# Designing a minibinder against a ribosomal-protein-alanine N-acetyltransferase

The site on this ribosomal-protein-alanine N-acetyltransferase from Evansella poses a problem of mixed chemistry. Nonpolar helix faces lie near glycine-rich strands, with acidic and basic side chains scattered around them. A binder has to cover the greasy surfaces while finding partners for the polar groups it takes away from water.

The target sequence is: MENEQVKDGVFETEHLIFRSLTMADTPAIYSLYSDPLVIRLDQSERMQTLKEAAALIQAAEQAKYDPRVLHWGVEWKAANKIVGTGGFKHWDRIARHAEIGGCVSREFMGRGLATEGLAALLEYGFTTMSLNKIYGLTNEKNIRALRIMKKFGFRQEGRLREHQLLDGCYSDVLLYSLLQKQYFSDEKQTDC

The starting minibinder, 63 residues long, is: MTRPADLSRSPRGRLRITFTPEQRAFLREVASDEDDDALSFGGGPEFLVSDAELRRRAASLAA

Predicted starting complex, target first:
């Protein structure tokens, strides 16, 4: 029996609810991952069937038993539907870092929801998860994602040469990270 | 950002993140960029599965 939380998953912001996916979300998940513009700079094949979406939701449910991952569907309150996904993986509870990832439906662009979602994940990670460092791996051609991460204070700390193969072409992946002390302007956070 | 958002519990016990006025101003500034159409930052479908599932898929491919 899962108690109240192995990992407390559900939280909300003004416009968004971060929650577990359910089978009722299958159409929204299919719509999200079947859109080639959403995944064109990820190492994933676009989703082609509702059956694949349902299988992903089942696998995501099993992931809640893995202490190294914590992820959500992102519901837009106004639409009562999933508009994205996001979360953390490779959660190192000793060194207190994790890899962040996420995507948002094209239908809901231009409303500030992706920006609100990223901010919410950063707050959750640096406070509720007590992370010291949050990092992301982003294709070098994903200029808009890189620009947004830089605005939030992420810094590039590495380049993984020819780390992705997309449409028969290799491309580099950039490693960007953000420290808790950079996210919160605390004068005393460097005293170790 | 400067300080943490306010964390509280809704009437249903759900954790709520309430951004400060400074944070909201920052978010509006970021969101007003006409090029704010980044749809993914490493969040493809494989991001939603456990490490055990990823290892299982890798073992399947090796067979």
């Amino acid at each position: 029996m899962e108690n109240e939380q192995v990992k407390d998953g559900v939280f909300e912001t003004e416009h968004l609810i971060f929650r577990s996916l359910t089978m009722a979300d299958t159409p929204a998940i299919y719509s999200l991952y079947s859109d080639p513009l959403v995944i064109r700079l990820d190492q994933s094949e676009r989703m082609q069937t509702l059956k694949e979406a349902a299988a992903l939701i089942q696998a995501a449910e099993q992931a809640k038993y893995d202490p190294r991952v914590l992820h959500w569907g992102v519901e837009w309150k106004a639409a009562n539907k999933i508009v994205g996904t996001g979360g953390f993986k490779h959660w190192d509870r000793i060194a207190r870092h994790a890899e962040i990832g996420g995507c948002v439906s094209r239908e809901f662009m231009g409303r500030g929801l992706a920006t609100e979602g990223l901010a919410a994940l950063l707050e959750y990670g640096f406070t509720t998860m007590s992370l010291n460092k949050i990092y992301g791996l982003t294709n070098e051609k994903n200029i808009r994602a890189l620009r947004i991460m830089k605005k939030f204070g992420f810094r590039q700390e590495g380049r993984l040469r020819e780390h992705q193969l997309l449409d028969g072409c290799y491309s580099d992946v950039l490693l960007y990270s953000l420290l808790q002390k950079q996210y919160f302007s605390d004068e005393k956070q460097t005293d170790c | 950002m400067t300080r943490p958002a306010d964390l509280s519990r809704s009437p249903r016990g759900r954790l709520r993140i309430t951004f400060t006025p400074e944070q909201r101003a920052f978010l509006r500034e970021v969101a007003s960029d006409e090029d704010d159409d980044a749809l993914s930052f490493g969040g493809g479908p494989e991001f939603l599965v456990s490490d055990a599932e990823l290892r299982r898929r890798a073992a399947s491919l090796a067979a």

Every structure and binding effect here is a computational judgement about a predicted interface, not a measurement.

The binder's second strand pairs with the backbone of target E12, and its first helix rests against target T115, K151 and F152. An acidic loop leads into a third strand, which pairs with target G102 and V104, and another loop leads to the second helix. Each candidate is made from the parent sequence, meaning the best design so far. Target residues are always labelled as such, and all others belong to the binder.

## The acidic loop and the strand beside it

The first candidate is R16Y+F26A+D36E, and its predicted binding is severely impaired. Y16 still lies against target E12 but cannot form arginine's salt bridge. A26 loses the phenyl ring's contact with target K151 and F152, while E36 keeps a hydrogen bond to target T115. The lost charge pair and lost packing are both plausible causes, and this candidate cannot separate them.

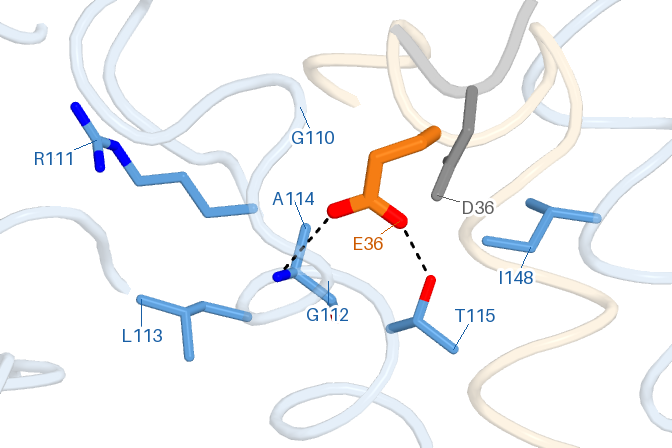
D36E near target G110 and T115, with the old side chain in gray, the new one in orange and target residues in blue. Only one of the repeated predictions is pictured each time, with dashes for its possible hydrogen bonds; the text follows the consensus of the predictions, so the two can differ.

The S40P candidate's modelled grip is about as tight as before. Serine's hydrogen bonds to target D42 and N142 give way to proline contacts with target L118, A145, I148 and M149, plus a backbone bond to target T138. Neighbouring L39 and F41 lose their strand pairing, so nonpolar burial may be offsetting lost hydrogen bonds. The edit is not kept.

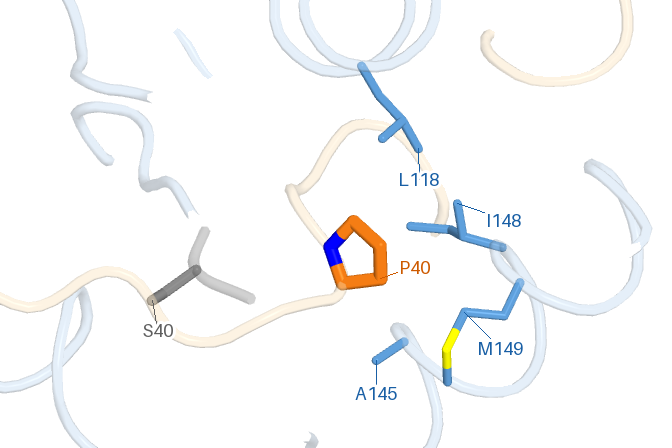
S40P among target L118, A145, I148 and M149, with the old binder laid onto the new pose.

The model says L39M leaves the interface about as strong as it was. Methionine preserves the backbone pairing with target V104 and also reaches target M109, A114, A145 and I148. The added contacts bring no clear benefit, and leucine stays.

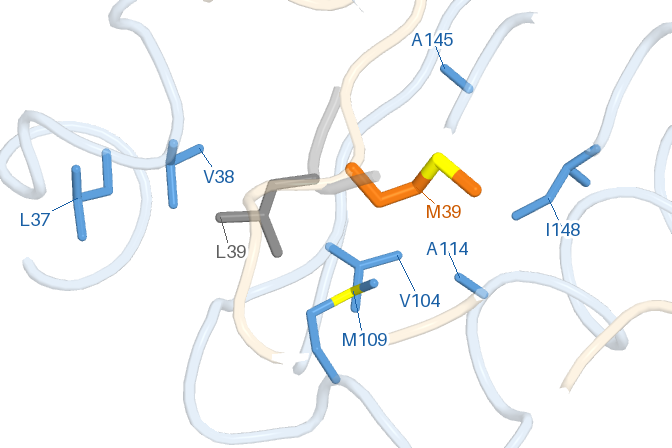
L39M with target V104, M109, A114, A145 and I148.

For D35E, the computed effect on binding is neutral. D35 touches target R144 and forms a salt bridge with target R147, whereas the longer glutamate only grazes the former. That bridge seems to contribute little, as is common for charge pairs near solvent. The parent sequence stands.

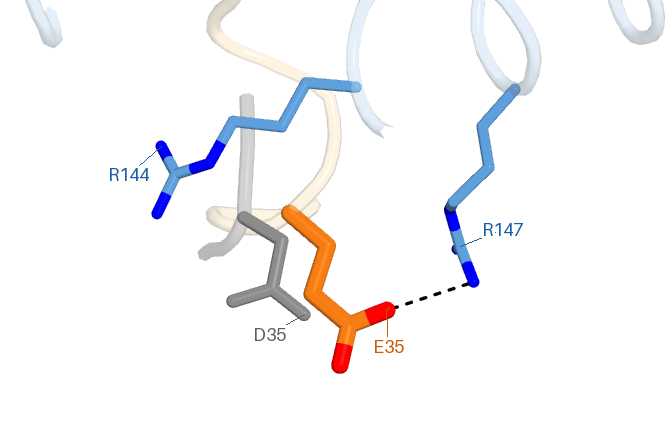
D35E beside target R144 and R147.

## The strands and their flanking loops

Following D35Y+F41V+F47S, the target is expected to be bound less well than by the parent sequence. Y35 finds no lasting partner. V41 keeps the backbone pairing with target G102 but loses the ring's packing there and on target I100, G101 and L118. S47 merely brushes target K89, where F47 covers a broad patch of strand. Shrinking the phenylalanines probably leaves surface uncovered, though no edit is isolated, and all are dropped.

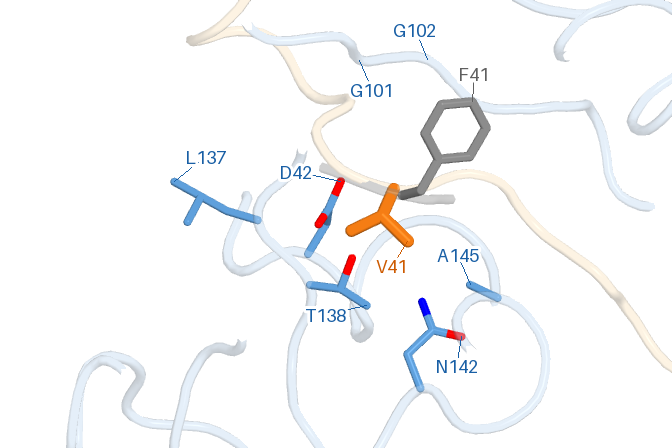
F41V near target G101, G102, L137 and T138.

As for binding, I17T+D37N+P45N is predicted to be greatly impaired. T17 holds its backbone pairing but gives up isoleucine's contacts with target F11 and A120. N37 loses the salt bridge to target R144, and N45 keeps target Y33 while leaving target S44 and L56. The pose also shifts, which makes the loss hard to assign. Nothing carries forward.

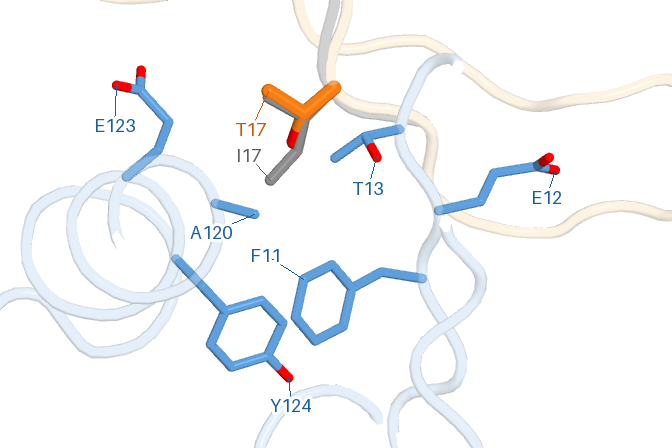
I17T with target F11, E12, A120 and E123.

With V49D, the predicted hold on the target is no tighter or looser than before. Valine rests on target A59, while aspartate makes no persistent contact. That small nonpolar contact may be dispensable, or new hydrogen bonds from E34 to the target backbone may compensate. Valine remains.

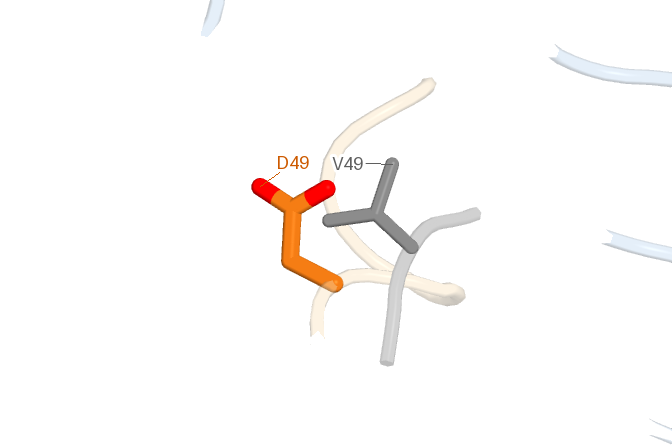
V49D, with the old binder laid onto the new pose and no target residue close enough to draw.

According to the model, D37E leaves the strength of the interface intact. Both acids form a salt bridge with target R144, which suggests that this pairing tolerates an extra methylene group. The parent sequence is unchanged.

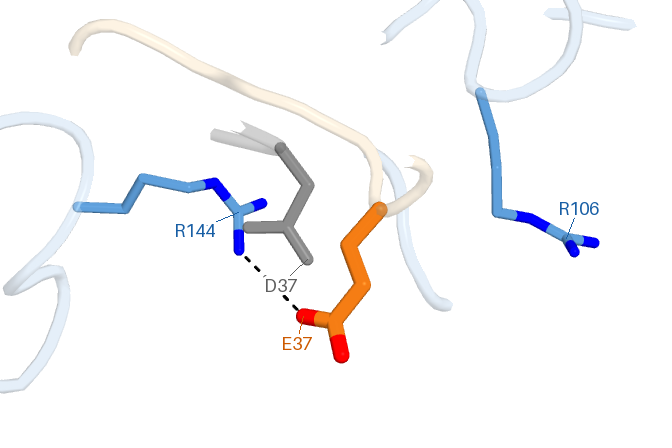
D37E near target R106 and R144, with the old binder laid onto the new pose.

The computed effect of R9H+F19K+F41L is strongly unfavorable for binding. In the parent sequence, R9 pairs with target D8, F19 lies against target T13, A119, A120 and E123, and F41 covers target I100 to G102. The candidate cannot be placed reliably on the target, so its new contacts are unknown. Putting a charge on the largely nonpolar seat of F19 is one possible cause. The edits are discarded.

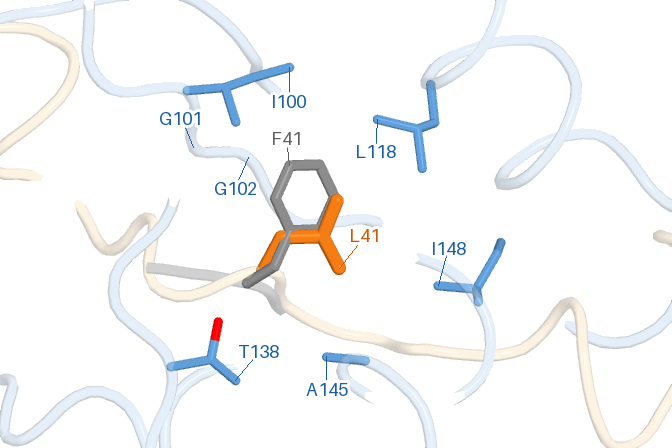
F41L with target I100, G101, G102 and L118.

## The loop facing target Y33 and K89

After P4W+G43K+P45Y, the target is predicted to be bound better than by the parent sequence. W4 exchanges proline's contact with target F184 for packing on target Y183 and a hydrogen bond to its backbone. K43 only skims target D42, and glycine's backbone bond to target Y33 goes. Y45 retains proline's contacts with target Y33, S44 and L56, adds target M47, and hydrogen bonds to the backbone of target E45. Longer reach and new donors may explain the gain, but the credit cannot be divided. This candidate becomes the parent sequence.

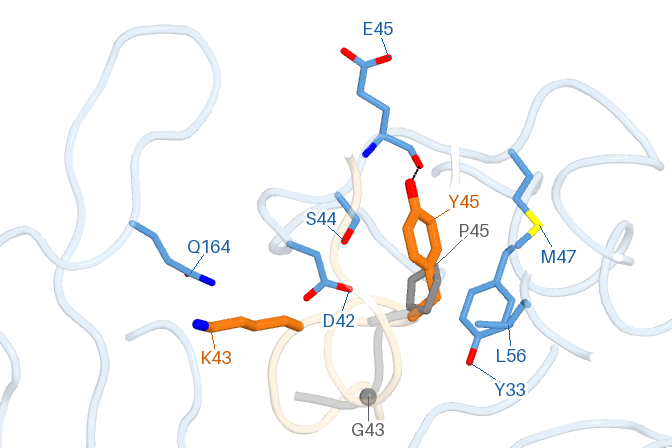
P45Y and G43K with target Y33, D42, S44, E45, M47 and L56.

Predicted binding is impaired in the F47D candidate. The phenyl ring lies across target G87, F88, K89, I100 and G101, where the glycines leave room for a flat group. Aspartate forms a salt bridge with target K89, but abandons the rest and sits near the like charge of target E99. A charge pair appears to be a poor substitute for the ring, so F47 stays.

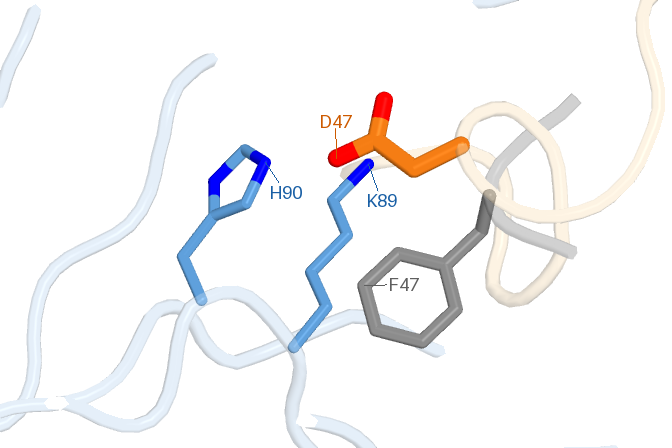
F47D beside target K89 and H90, with the old binder laid onto the new pose.

The Y45K candidate's grip is modelled as tighter than before. Lysine gives up target L56 but keeps tyrosine's contacts with target Y33, S44 and M47 and the bond to the backbone of target E45. Its own backbone now bonds to target D42. Lysine's methylene chain can pack while its amine donates to a carbonyl, and its flexibility may let the loop settle more comfortably. K45 joins W4 and K43 in the parent sequence.

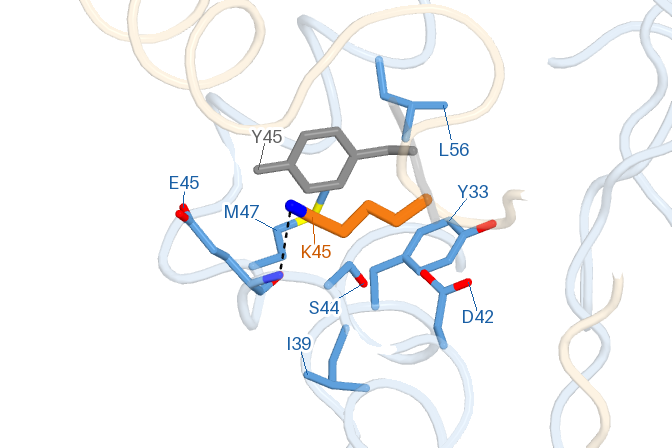
Y45K with target Y33, D42, S44, E45 and M47.

## The second helix and the wider interface

The model says F41E+R55L+A58G weakens the interface sharply. E41 loses the strand pairing and all the ring's contacts, including target L118 and L121. L55 trades a salt bridge with target E45 for packing around target L56 and H71, and G58 leaves target K51 and E52. The binder adopts a different pose, perhaps because a carboxylate is costly to bury where F41 sits, although the other edits may contribute. None is kept.

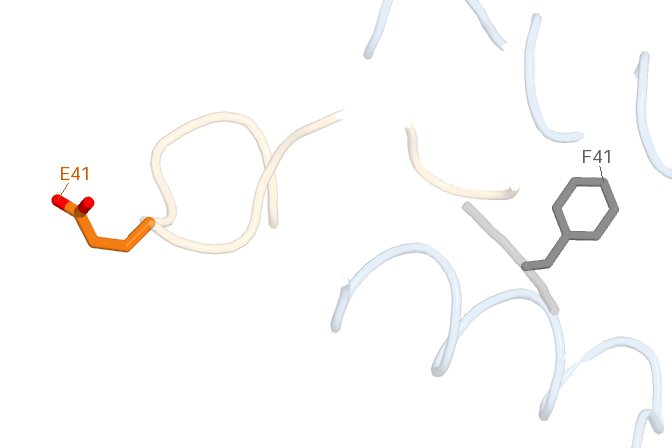
F41E, with the old binder laid onto the new pose and no target residue near enough to show.

For W4Y+A5D+V49P, the predicted effect on binding is very unfavorable. Y4 loses tryptophan's hold on target Y183, and D5 loses alanine's contact with target E123, possibly through repulsion between the acids. Nearby T2 and L7 also lose contacts, while P49 still touches target A59. The pattern suggests that the amino terminus peels away, without showing which edit is responsible. The parent sequence stands.

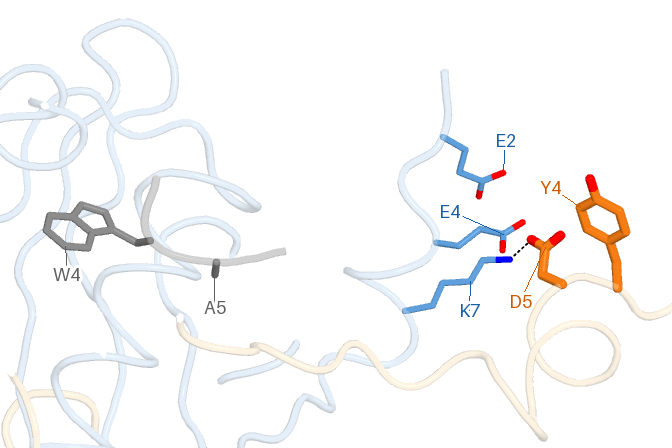
W4Y and A5D near target E2, E4 and K7, with the old binder laid onto the new pose.

Following A58L, the target is expected to be bound far less well than by the parent sequence. Alanine tucks against target K51 and E52, yet the larger leucine has no stable contact. Farther away, L39 and F41 lose some packing. Leucine probably does not fit where the helix approaches so closely, and A58 is retained.

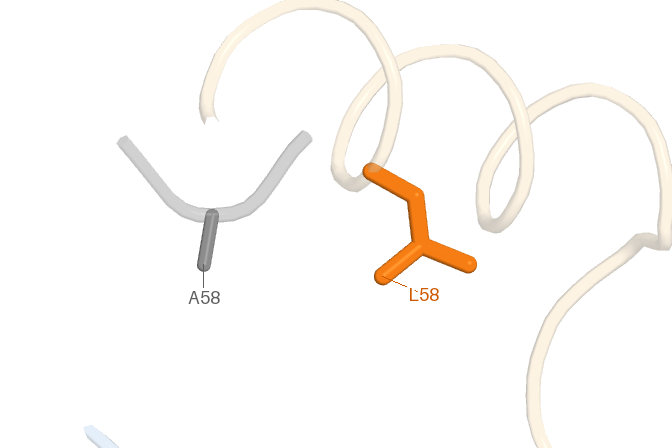
A58L, with the old binder laid onto the new pose and no target residue within drawing range.

In binding terms, D37E+D51A+R55Y is computed to be heavily impaired. E37 gains a salt bridge with target R144, where D37 makes only glancing contacts. However, A51 and Y55 both let go of target E45, removing a backbone-directed hydrogen bond and a salt bridge. Since D37E alone is neutral in the starting design, the helix edits are the likelier cause. All are dropped.

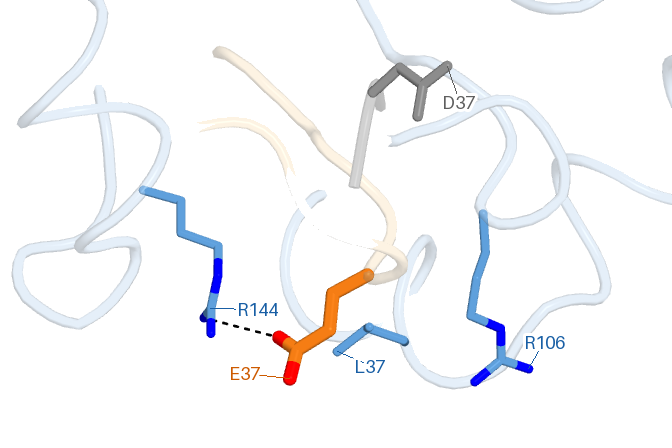
D37E with target L37, R106 and R144, the old binder laid onto the new pose.

With R16Y alone, the predicted grip is looser than before. Tyrosine still touches target E12 but loses the salt bridge, and contacts at the binder's amino terminus rearrange. This suggests that the positive charge matters, and its loss may account for part of the first candidate's larger decline. R16 stays.

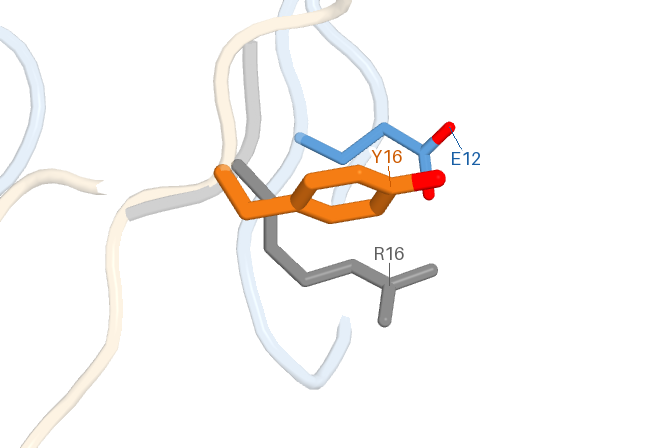
R16Y beside target E12.

The model finds that F47L+L54F+L61W greatly weakens the interface. L47 keeps much of the ring's patch but loses target H71 and a backbone bond to target K89. The bulkier F54 and W61 touch less than the leucines they replace, losing target A55 and K51 respectively. Poorer shape matching is a reasonable inference, though no single edit can be blamed. The parent sequence is retained.

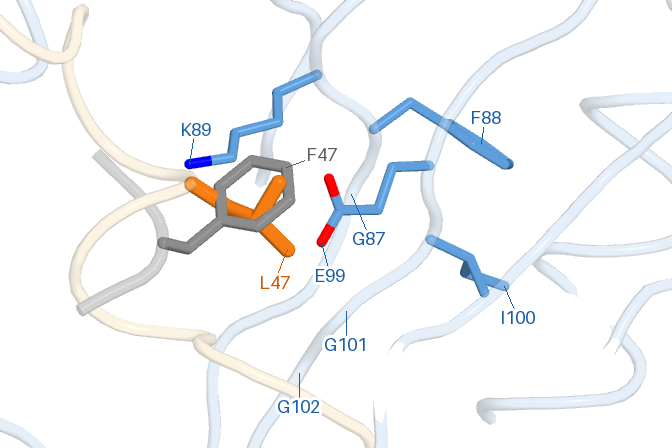
F47L against target G87, F88, K89 and G101.

## What the target wants from a binder

The best design overall is the Y45K candidate, which differs from the start by P4W+G43K+P45K. It is predicted to bind far better than the starting design, and its interface is modelled with confidence.

Its sequence is: MTRWADLSRSPRGRLRITFTPEQRAFLREVASDEDDDALSFGKGKEFLVSDAELRRRAASLAA

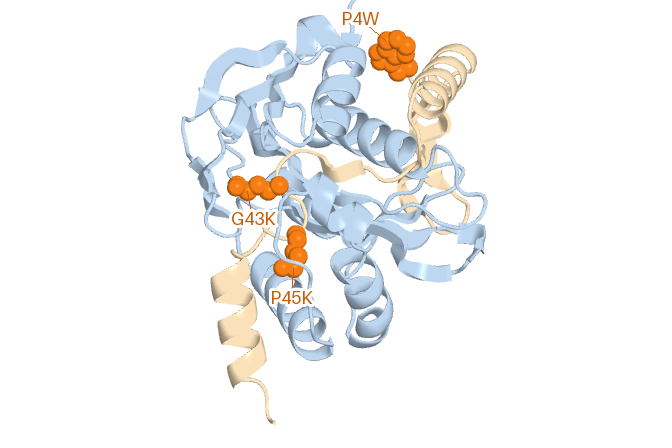
The whole final complex, with the target in pale blue, the binder in pale orange and the side chains that differ from the start as orange spheres.

The predictions favor phenylalanine at binder positions 41 and 47, covering the target's glycine-rich strands. The evidence is direct for 47, while 41 changes only alongside other edits. Nonpolar I17, F19 and F26 against the target's helices have similarly indirect support. Position 45 does best with lysine, which can both pack and donate a hydrogen bond to the target backbone. W4 and K43 belong to a favorable combination, but neither is tested alone.

The predictions also favor arginine at 16 opposite target E12, a small alanine at 58, and probably D51 and R55 beside target E45. Single edits at 35, 37, 39, 40 and 49 make little difference in the starting design. The changes to avoid are shrinking the aromatic anchors or replacing them with charged groups, removing the charge at 16, and adding bulk where the second helix meets the target.